# A nanobody interface with Enterococcus single-stranded DNA-binding protein

The target is the single-stranded DNA-binding protein of Enterococcus, possibly a single domain of it.

Target sequence: LWFNQYCNLRETTYMRRADLFYQLINELDNLLVNDEFMISDMFKGFVWKKVSKADRLWLGREFLNKVKNNEVKNIKIMEKTSSNKQMYKKI

Starting nanobody, numbered sequentially like the target: QVQLQESGGGLVQAGGSLRLSCTASGRIANIFFYGWFRQAPGKDREFVAAIDWFLGGTDNAGSVKGRFTISRDNAKNTVYLQMNSLKPEDTAVYYCAAARYFTLRDPENFDYWGQGTQVTVSS

The two are predicted to dock like this:
Amino acid sequence: LWFNQYCNLRETTYMRRADLFYQLINELDNLLVNDEFMISDMFKGFVWKKVSKADRLWLGREFLNKVKNNEVKNIKIMEKTSSNKQMYKKI
Amino acid sequence: QVQLQESGGGLVQAGGSLRLSCTASGRIANIFFYGWFRQAPGKDREFVAAIDWFLGGTDNAGSVKGRFTISRDNAKNTVYLQMNSLKPEDTAVYYCAAARYFTLRDPENFDYWGQGTQVTVSS
Repeated sequence: LWFNQYCNLRETTYMRRADLFYQLINELDNLLVNDEFMISDMFKGFVWKKVSKADRLWLGREFLNKVKNNEVKNIKIMEKTSSNKQMYKKI
Repeated sequence: QVQLQESGGGLVQAGGSLRLSCTASGRIANIFFYGWFRQAPGKDREFVAAIDWFLGGTDNAGSVKGRFTISRDNAKNTVYLQMNSLKPEDTAVYYCAAARYFTLRDPENFDYWGQGTQVTVSS
């Protein structure tokens, strides 16, 4: 993965929290209009499982704030799931 | 497909100030880094400053630290370089650059470039 080349290969499981944000933004380009998603959908499962709880919370807050502030465009905030996960929609 | 347009260059006396602007357009949604480079006649292009567009971190070359400040205005899709306490050795063409991926200071890591704006600092 290009993250491994960027993030020092000696720490193969390490992703900086900024790299999580960049991966999320890049993956939005793969969505079709009207696709609904939560943040975890935008990562491979084996990558997401290794992300710390602190980094998951930071990423959730950071992405939501940037959508609200129109810094990340063409994303609509949707109602949370029954398990209290924030949902979004590509518009 | 990204276009960068610099402005704000000119002639200024040593000790003076200028603010350069770089307005980005096109497919900019996943441009994560903007930077300023400069090139004096007969020299290689030199890193000046860079900013993480979304997350706000900045990086400045040692030669301009404390004198130059990179910043952004999200609403205008514009990056600024505030240049204070200008010296004759700051004379160069200043280029705005943009990258979709994290870059080190190497110009080869920047994907898009503006046309440049001349800054001339007289003694």

Every structure and every statement about binding here comes from prediction, not measurement.

## Contacts across the CDR loops

The first mutant combines D52S in CDR2 with Y101W in CDR3 and is predicted to diminish binding greatly. In the starting design, D52 hydrogen-bonds to the target's Y22 and lies against it, while Y101 rests on the target's W2. The mutant cannot be placed on the target with confidence, so its contacts are unknown. A serine may be too short to replace the aspartate, or a tryptophan too bulky, but the edits cannot be separated. The starting design remains the incumbent, the best design so far.

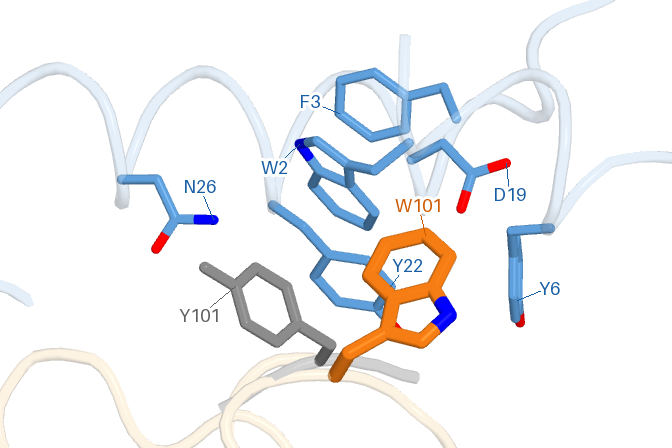
Y101W, with the mutant laid onto the starting pose near target W2, F3 and Y6; in close-ups the old side chain is gray, the new one orange and target residues blue. In every panel, a dashed line is a polar contact in that particular model; only those that persist from model to model count as bonds in the text.

N30H, in CDR1, is expected to give a weaker binder. The asparagine hydrogen-bonds to the target's N26 and D29. Histidine keeps the bond to D29 and leans on I25 but leaves N26, perhaps because its rigid ring fits this polar site less well. Elsewhere, the binder's D59 gains contact with target W2, and its F54 loses side-chain packing with target K66. The edit is dropped.

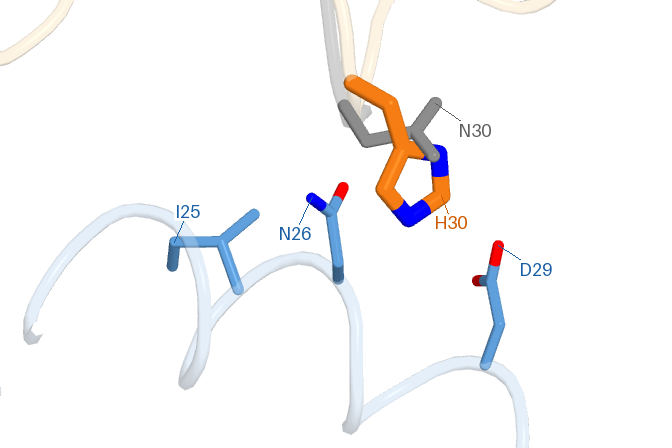
N30H beside target I25, N26 and D29.

With L55F in CDR2, predicted affinity increases. Leucine sits in a largely hydrophobic pocket formed by the target's A18, F21, Y22, W58 and E62. Phenylalanine keeps these neighbours and extends to Y14 and K66, suggesting that the larger ring fills this aromatic-lined space more completely. The binder also repositions, and its D52 gains a hydrogen bond to target Y14 while giving up its packing against Y22. This mutant becomes the incumbent.

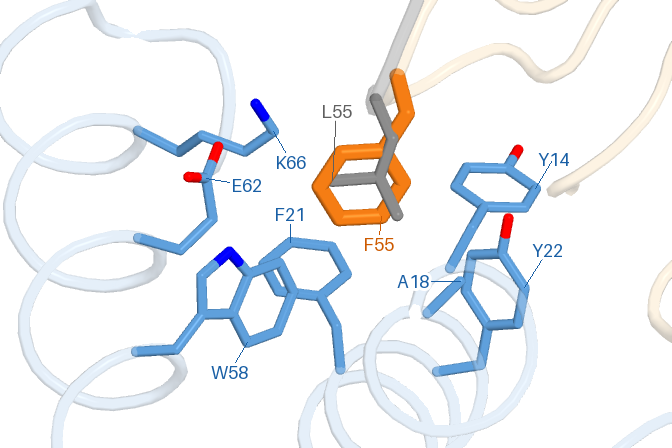
L55F among target Y14, A18, F21, Y22, W58, E62 and K66.

Together, G57P in CDR2 and F102R in CDR3 are predicted to boost binding. Glycine has no lasting contact, whereas proline meets the target's F3 and Y14 and may stiffen the loop. F102 lies against target M15. Arginine retains that contact, adds packing and a hydrogen bond with Y14, and forms a salt bridge with D19. Its long aliphatic stem and charged tip suit a site where greasy and acidic residues adjoin. The pose changes and either edit could be responsible; both are carried forward.

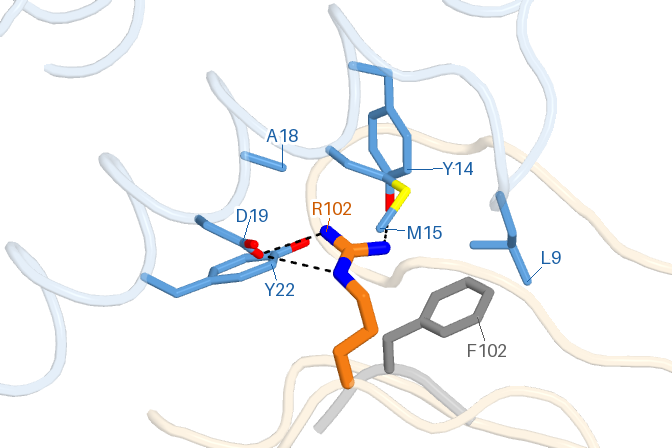
F102R near target Y14, M15, A18 and D19.

Computed binding goes down when F33H in CDR1 accompanies the reversion P57G. The binder's F33 rests against target Y22, which the smaller, more polar histidine only grazes, and glycine surrenders proline's contacts with target F3 and Y14. As the binder moves, its R102 loses packing with target Y14, although its R27 gains a salt bridge to target D29. Reduced packing at either edited site could explain the decline, and neither edit is kept.

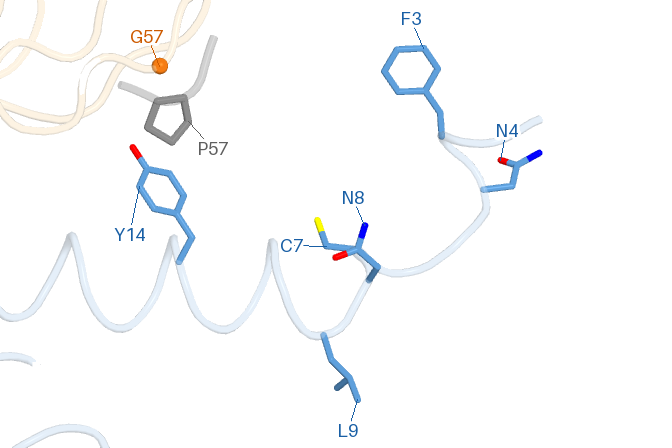
P57G near target F3, L9 and Y14.

## CDR1 and the surface around target Y22, N26 and D29

N30S is predicted to be damaging. Like the asparagine it replaces, serine hydrogen-bonds to both N26 and D29 of the target, so the contacts do not explain the result. The binder does settle differently, possibly to bring the shorter side chain within reach. The incumbent stands.

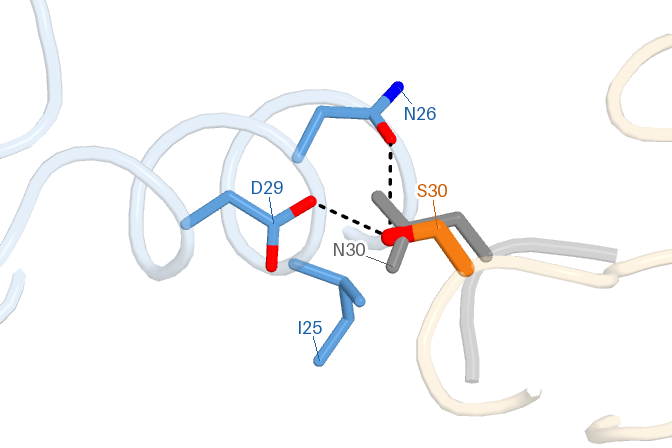
N30S beside target I25, N26 and D29.

Pairing N30S with I28T, also in CDR1, is expected to yield a weaker binder than the incumbent. Neither isoleucine nor threonine at position 28 engages the target consistently. In the altered pose, S30 bonds to target D29 but not N26. Since N30S is unfavorable alone, I28T need not be contributing to the loss, though it offers no rescue. Both are discarded.

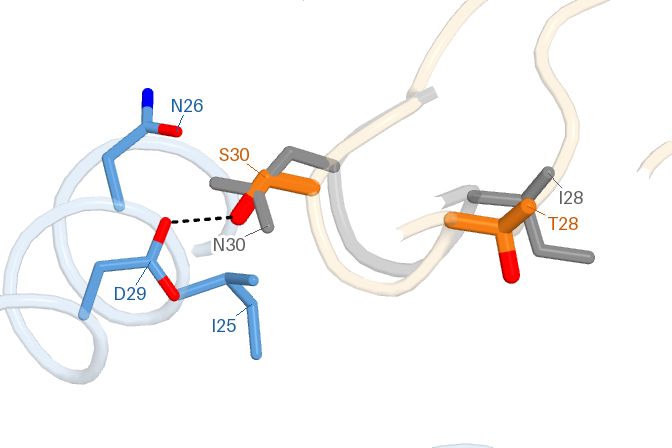
N30S and I28T, shown with target I25, N26 and D29.

Predicted affinity decreases with F32L in CDR1 and L104V in CDR3. The binder's F32 spans target Y22, I25 and N26, whereas leucine reaches only Y22 and I25. V104 brushes target F3, where L104 has no persistent partner. The binder shifts, losing the N30 hydrogen bond to target N26 and the R102 packing with target Y14. New contacts from its R27, F54 and R100 backbone, to target D29, I25 and N26 respectively, apparently do not compensate. The missing ring at position 32 is a plausible but unisolated cause, and the pair is rejected.

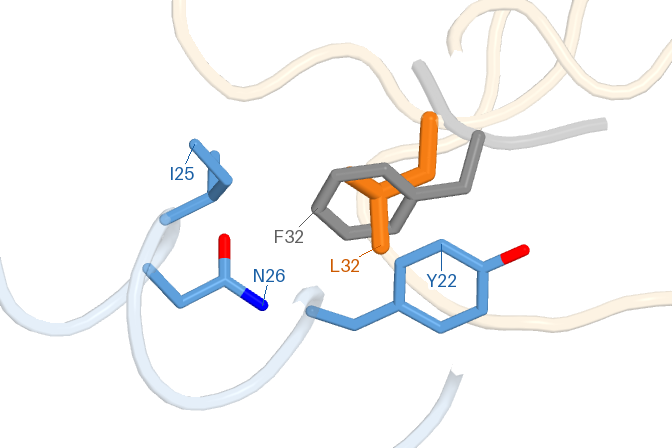
F32L beside target Y22, I25 and N26.

The combination of A29Q in CDR1 and F54Y in CDR2 is predicted to be advantageous. Alanine scarcely reaches the target's I25, but the longer glutamine lies against V72 and hydrogen-bonds to the backbone of K73, engaging a target loop. Y54 repeats the contacts of F54: packing with target F21 and K66, and a backbone hydrogen bond with K66. The pose adjusts, so that binder R27 forms a salt bridge with target D29 and binder L104 meets target W2. Glutamine has the more visible effect, but credit cannot be assigned to it alone. Both edits enter the incumbent.

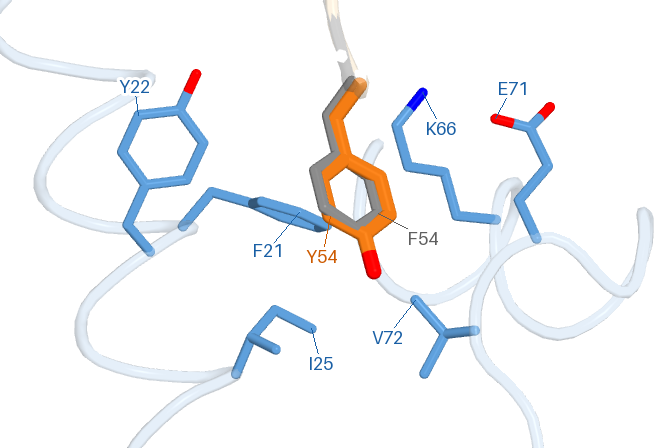
F54Y near target F21, K66, E71 and V72.

F32V alone makes computed binding go down sharply. Of the target's Y22, I25 and N26, all covered by phenylalanine, valine touches only Y22. The binder's N30 gains packing with target N26, but its F33, D52 and N74 lose, respectively, packing with Y22, packing with Y14 and a hydrogen bond to E71. A broad side chain at position 32 thus appears both to cover the helical surface and to support neighbouring contacts. F32 stays.

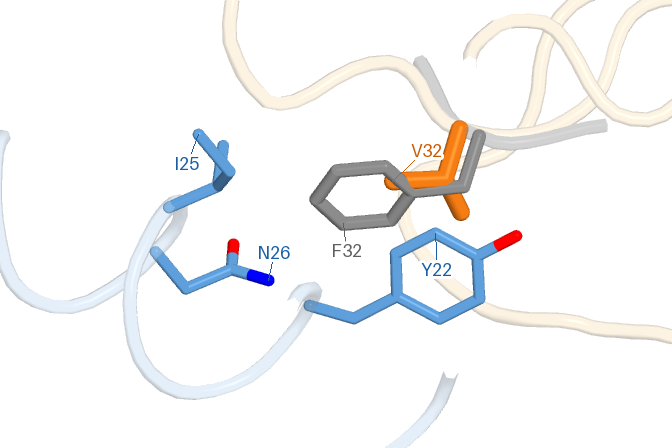
F32V beside target Y22, I25 and N26.

N30R is predicted to be tolerated, with no clear gain. Arginine keeps a hydrogen bond to target N26, lies against that residue, and replaces the hydrogen bond to D29 with a salt bridge. However, the binder's R27 loses its own bridge to target D29, and its L104 leaves target W2. One arginine may simply be taking over from another. The incumbent retains N30.

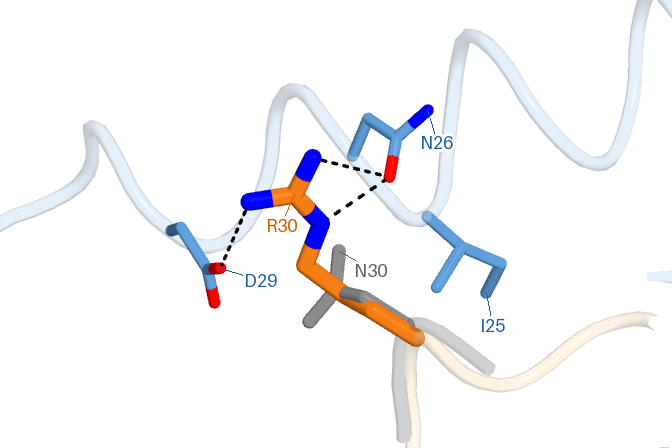
N30R beside target I25, N26 and D29.

## CDR2 and the pocket around target F21 and W58

Predicted affinity is essentially unchanged by F55L together with F110H in CDR3. Leucine keeps the pocket contacts of phenylalanine except target K66, and position 110 has no regular partner with either residue. As the binder repositions, its D52 gains packing with target Y22 and its R72 bridges to target E71, while the contacts of its R27, N74 and L104 with target D29, E71 and W2 lapse. The earlier advantage of F55 may therefore depend on context, or be offset here by F110H. Neither edit is adopted.

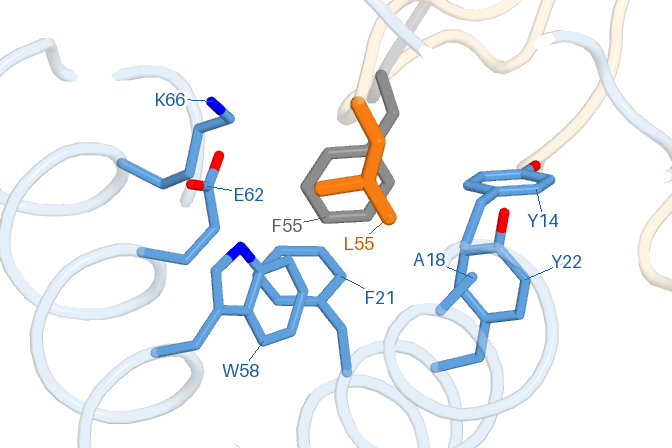
F55L among target Y14, A18, F21, Y22, W58, E62 and K66.

F55H with L104Y is predicted to diminish binding. Histidine stays in the pocket and hydrogen-bonds to target E62, but loses Y14 and K66. Y104 just skims target Q5, in place of leucine's contacts with W2 and F3. Binder R72 bridges to target E71 but also nears the similarly charged K66, and binder N74 loses its bond to E71. Burying a polar ring may cost more than its hydrogen bond returns, although L104Y could contribute. The incumbent is unchanged.

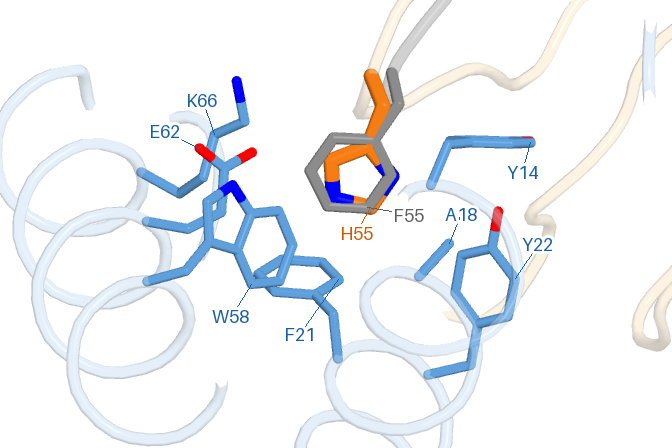
F55H among target Y14, A18, F21, Y22, W58, E62 and K66.

A mutant carrying P57E and L104I is expected to bind about as well as the incumbent. Glutamate lies against target Y14 as proline does, presumably through its methylene groups, so this contact does not seem to require a ring. Isoleucine loses leucine's hold on target W2 and F3 without evident net cost. The edits are not carried forward.

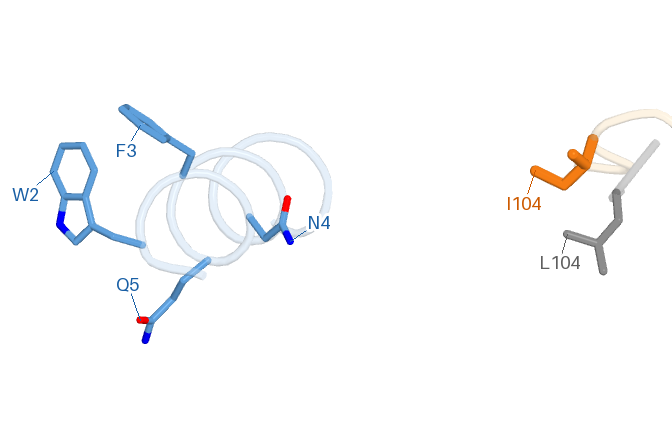
L104I near target W2, F3, N4 and Q5.

N30D combined with F55L is predicted to be severely damaging. Aspartate forfeits the hydrogen bonds to target N26 and D29 and puts a negative charge beside D29, while L55 again falls short of target K66. In the changed pose, binder D52 trades packing with target Y14 for Y22, and binder R72 replaces N74 as the partner of target E71. Because F55L is tolerated alongside F110H, repulsion at position 30 is the likelier cause, though N30D is not tested alone. Both edits are dropped.

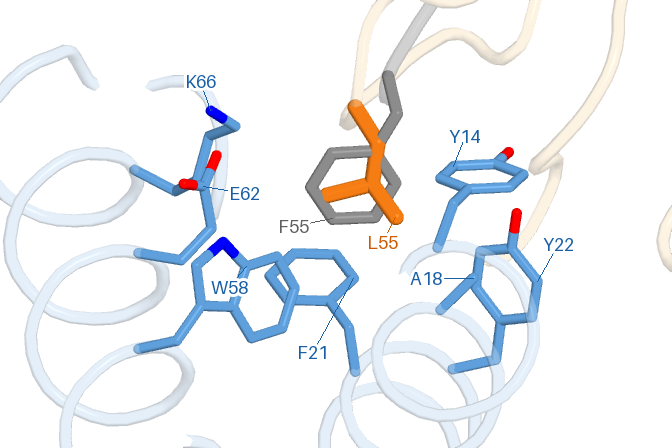
F55L shown with target Y14, F21, Y22, W58 and K66.

## Polar contacts and the CDR3 edge

Computed binding holds roughly level with N30R and the CDR3 edit T103D. In place of asparagine's hydrogen bonds, arginine lies against target N26 and D29 and forms a salt bridge with D29, again at the expense of the bridge from binder R27. Neither threonine nor aspartate at position 103 maintains a target contact. The result resembles that of N30R alone, and the incumbent stands.

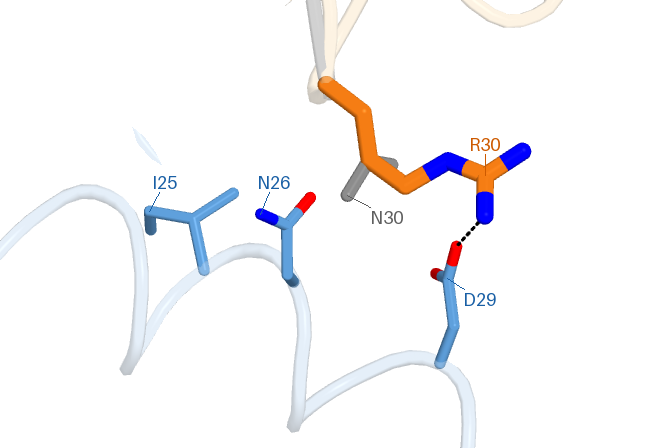
N30R shown with target I25, N26 and D29.

The CDR2 edits D52Y and T58Y are expected to produce a far weaker binder. The binder's D52 hydrogen-bonds to target Y14 and Y22 and lies against Y14, whereas tyrosine makes only glancing contact with Y22. Position 58 stays unengaged. The binder is displaced, its Q29 and P57 losing their packing with target V72 and Y14. Its N74 moves from target E71 to the backbone of N70, and its R72 bridges to E71. A compact carboxylate can accept hydrogen bonds from both tyrosine hydroxyls in a way that a bulky ring probably cannot, although T58Y may share the blame. Neither edit is kept.

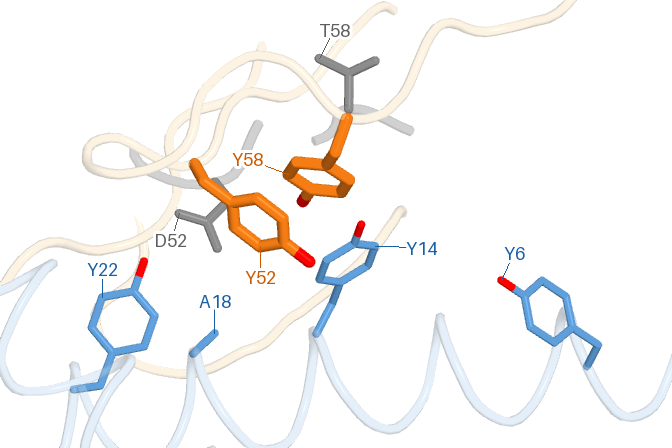
D52Y and T58Y, shown with target Y6, Y14, A18 and Y22.

L104M leaves predicted affinity about where it is. Leucine rests against the target's W2 and F3, while the more flexible methionine finds no stable partner. These loop contacts appear to contribute little, and L104 is retained.

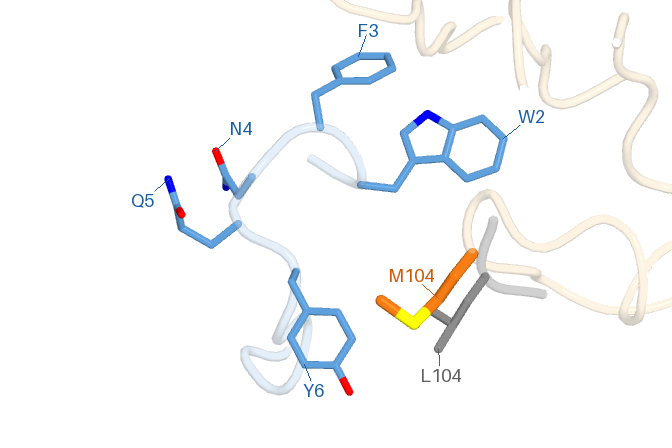
L104M near target W2, F3, Q5 and Y6.

L104S is predicted to be tolerated, without improving on the incumbent. The small, polar serine also gives up target W2 and F3. Together with the methionine and isoleucine mutants, it suggests that position 104 needs neither bulk nor hydrophobicity. The edit is not adopted.

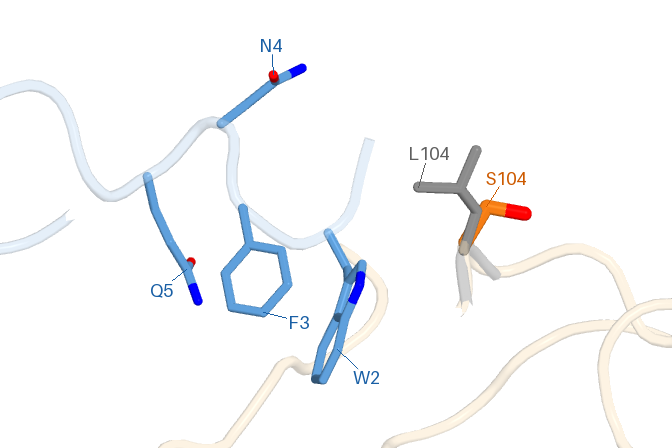
L104S near target W2, F3, N4 and Q5.

## The interface as a whole

The best design carries A29Q, F54Y, L55F, G57P and F102R. Its interface is modelled with confidence, and it is predicted to bind far more strongly than the starting nanobody.

Final sequence: QVQLQESGGGLVQAGGSLRLSCTASGRIQNIFFYGWFRQAPGKDREFVAAIDWYFGPTDNAGSVKGRFTISRDNAKNTVYLQMNSLKPEDTAVYYCAAARYRTLRDPENFDYWGQGTQVTVSS

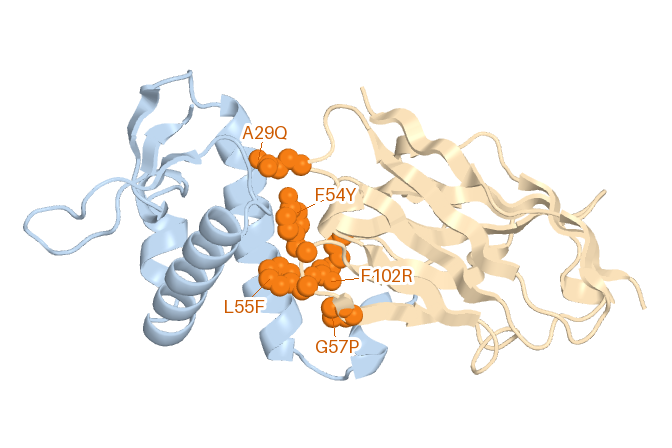
The final complex, with the target pale blue, the binder pale orange and the side chains that differ from the start as orange spheres.

The predictions favor a binder that covers the target's helical surface around F21, Y22 and I25 with large hydrophobic side chains. Binder position 32 is best served by phenylalanine, with F33 alongside it on target Y22. Position 55 suits a hydrophobic residue in the pocket by target F21 and W58: phenylalanine reaches furthest, although leucine can suffice. An aromatic residue at position 54 adjoins it, against target F21 and K66.

Around this core, the predictions favor matched polar groups. These are aspartate at binder position 52 for the target's Y14 and Y22 hydroxyls, and asparagine or arginine at position 30 for target N26 and D29. Arginine at 102 for target M15 and D19, glutamine at 29 for target V72 and K73, and a side chain at 57 that reaches target Y14 are also favored, though each is introduced as part of a pair. Position 104 is permissive despite its visible contacts.

The predictions argue against shrinking binder position 32 and against histidine or serine at position 30. On the less direct evidence of paired edits, they also discourage replacing D52, putting histidine at position 33 or 55, and placing a negative charge next to the target's D29.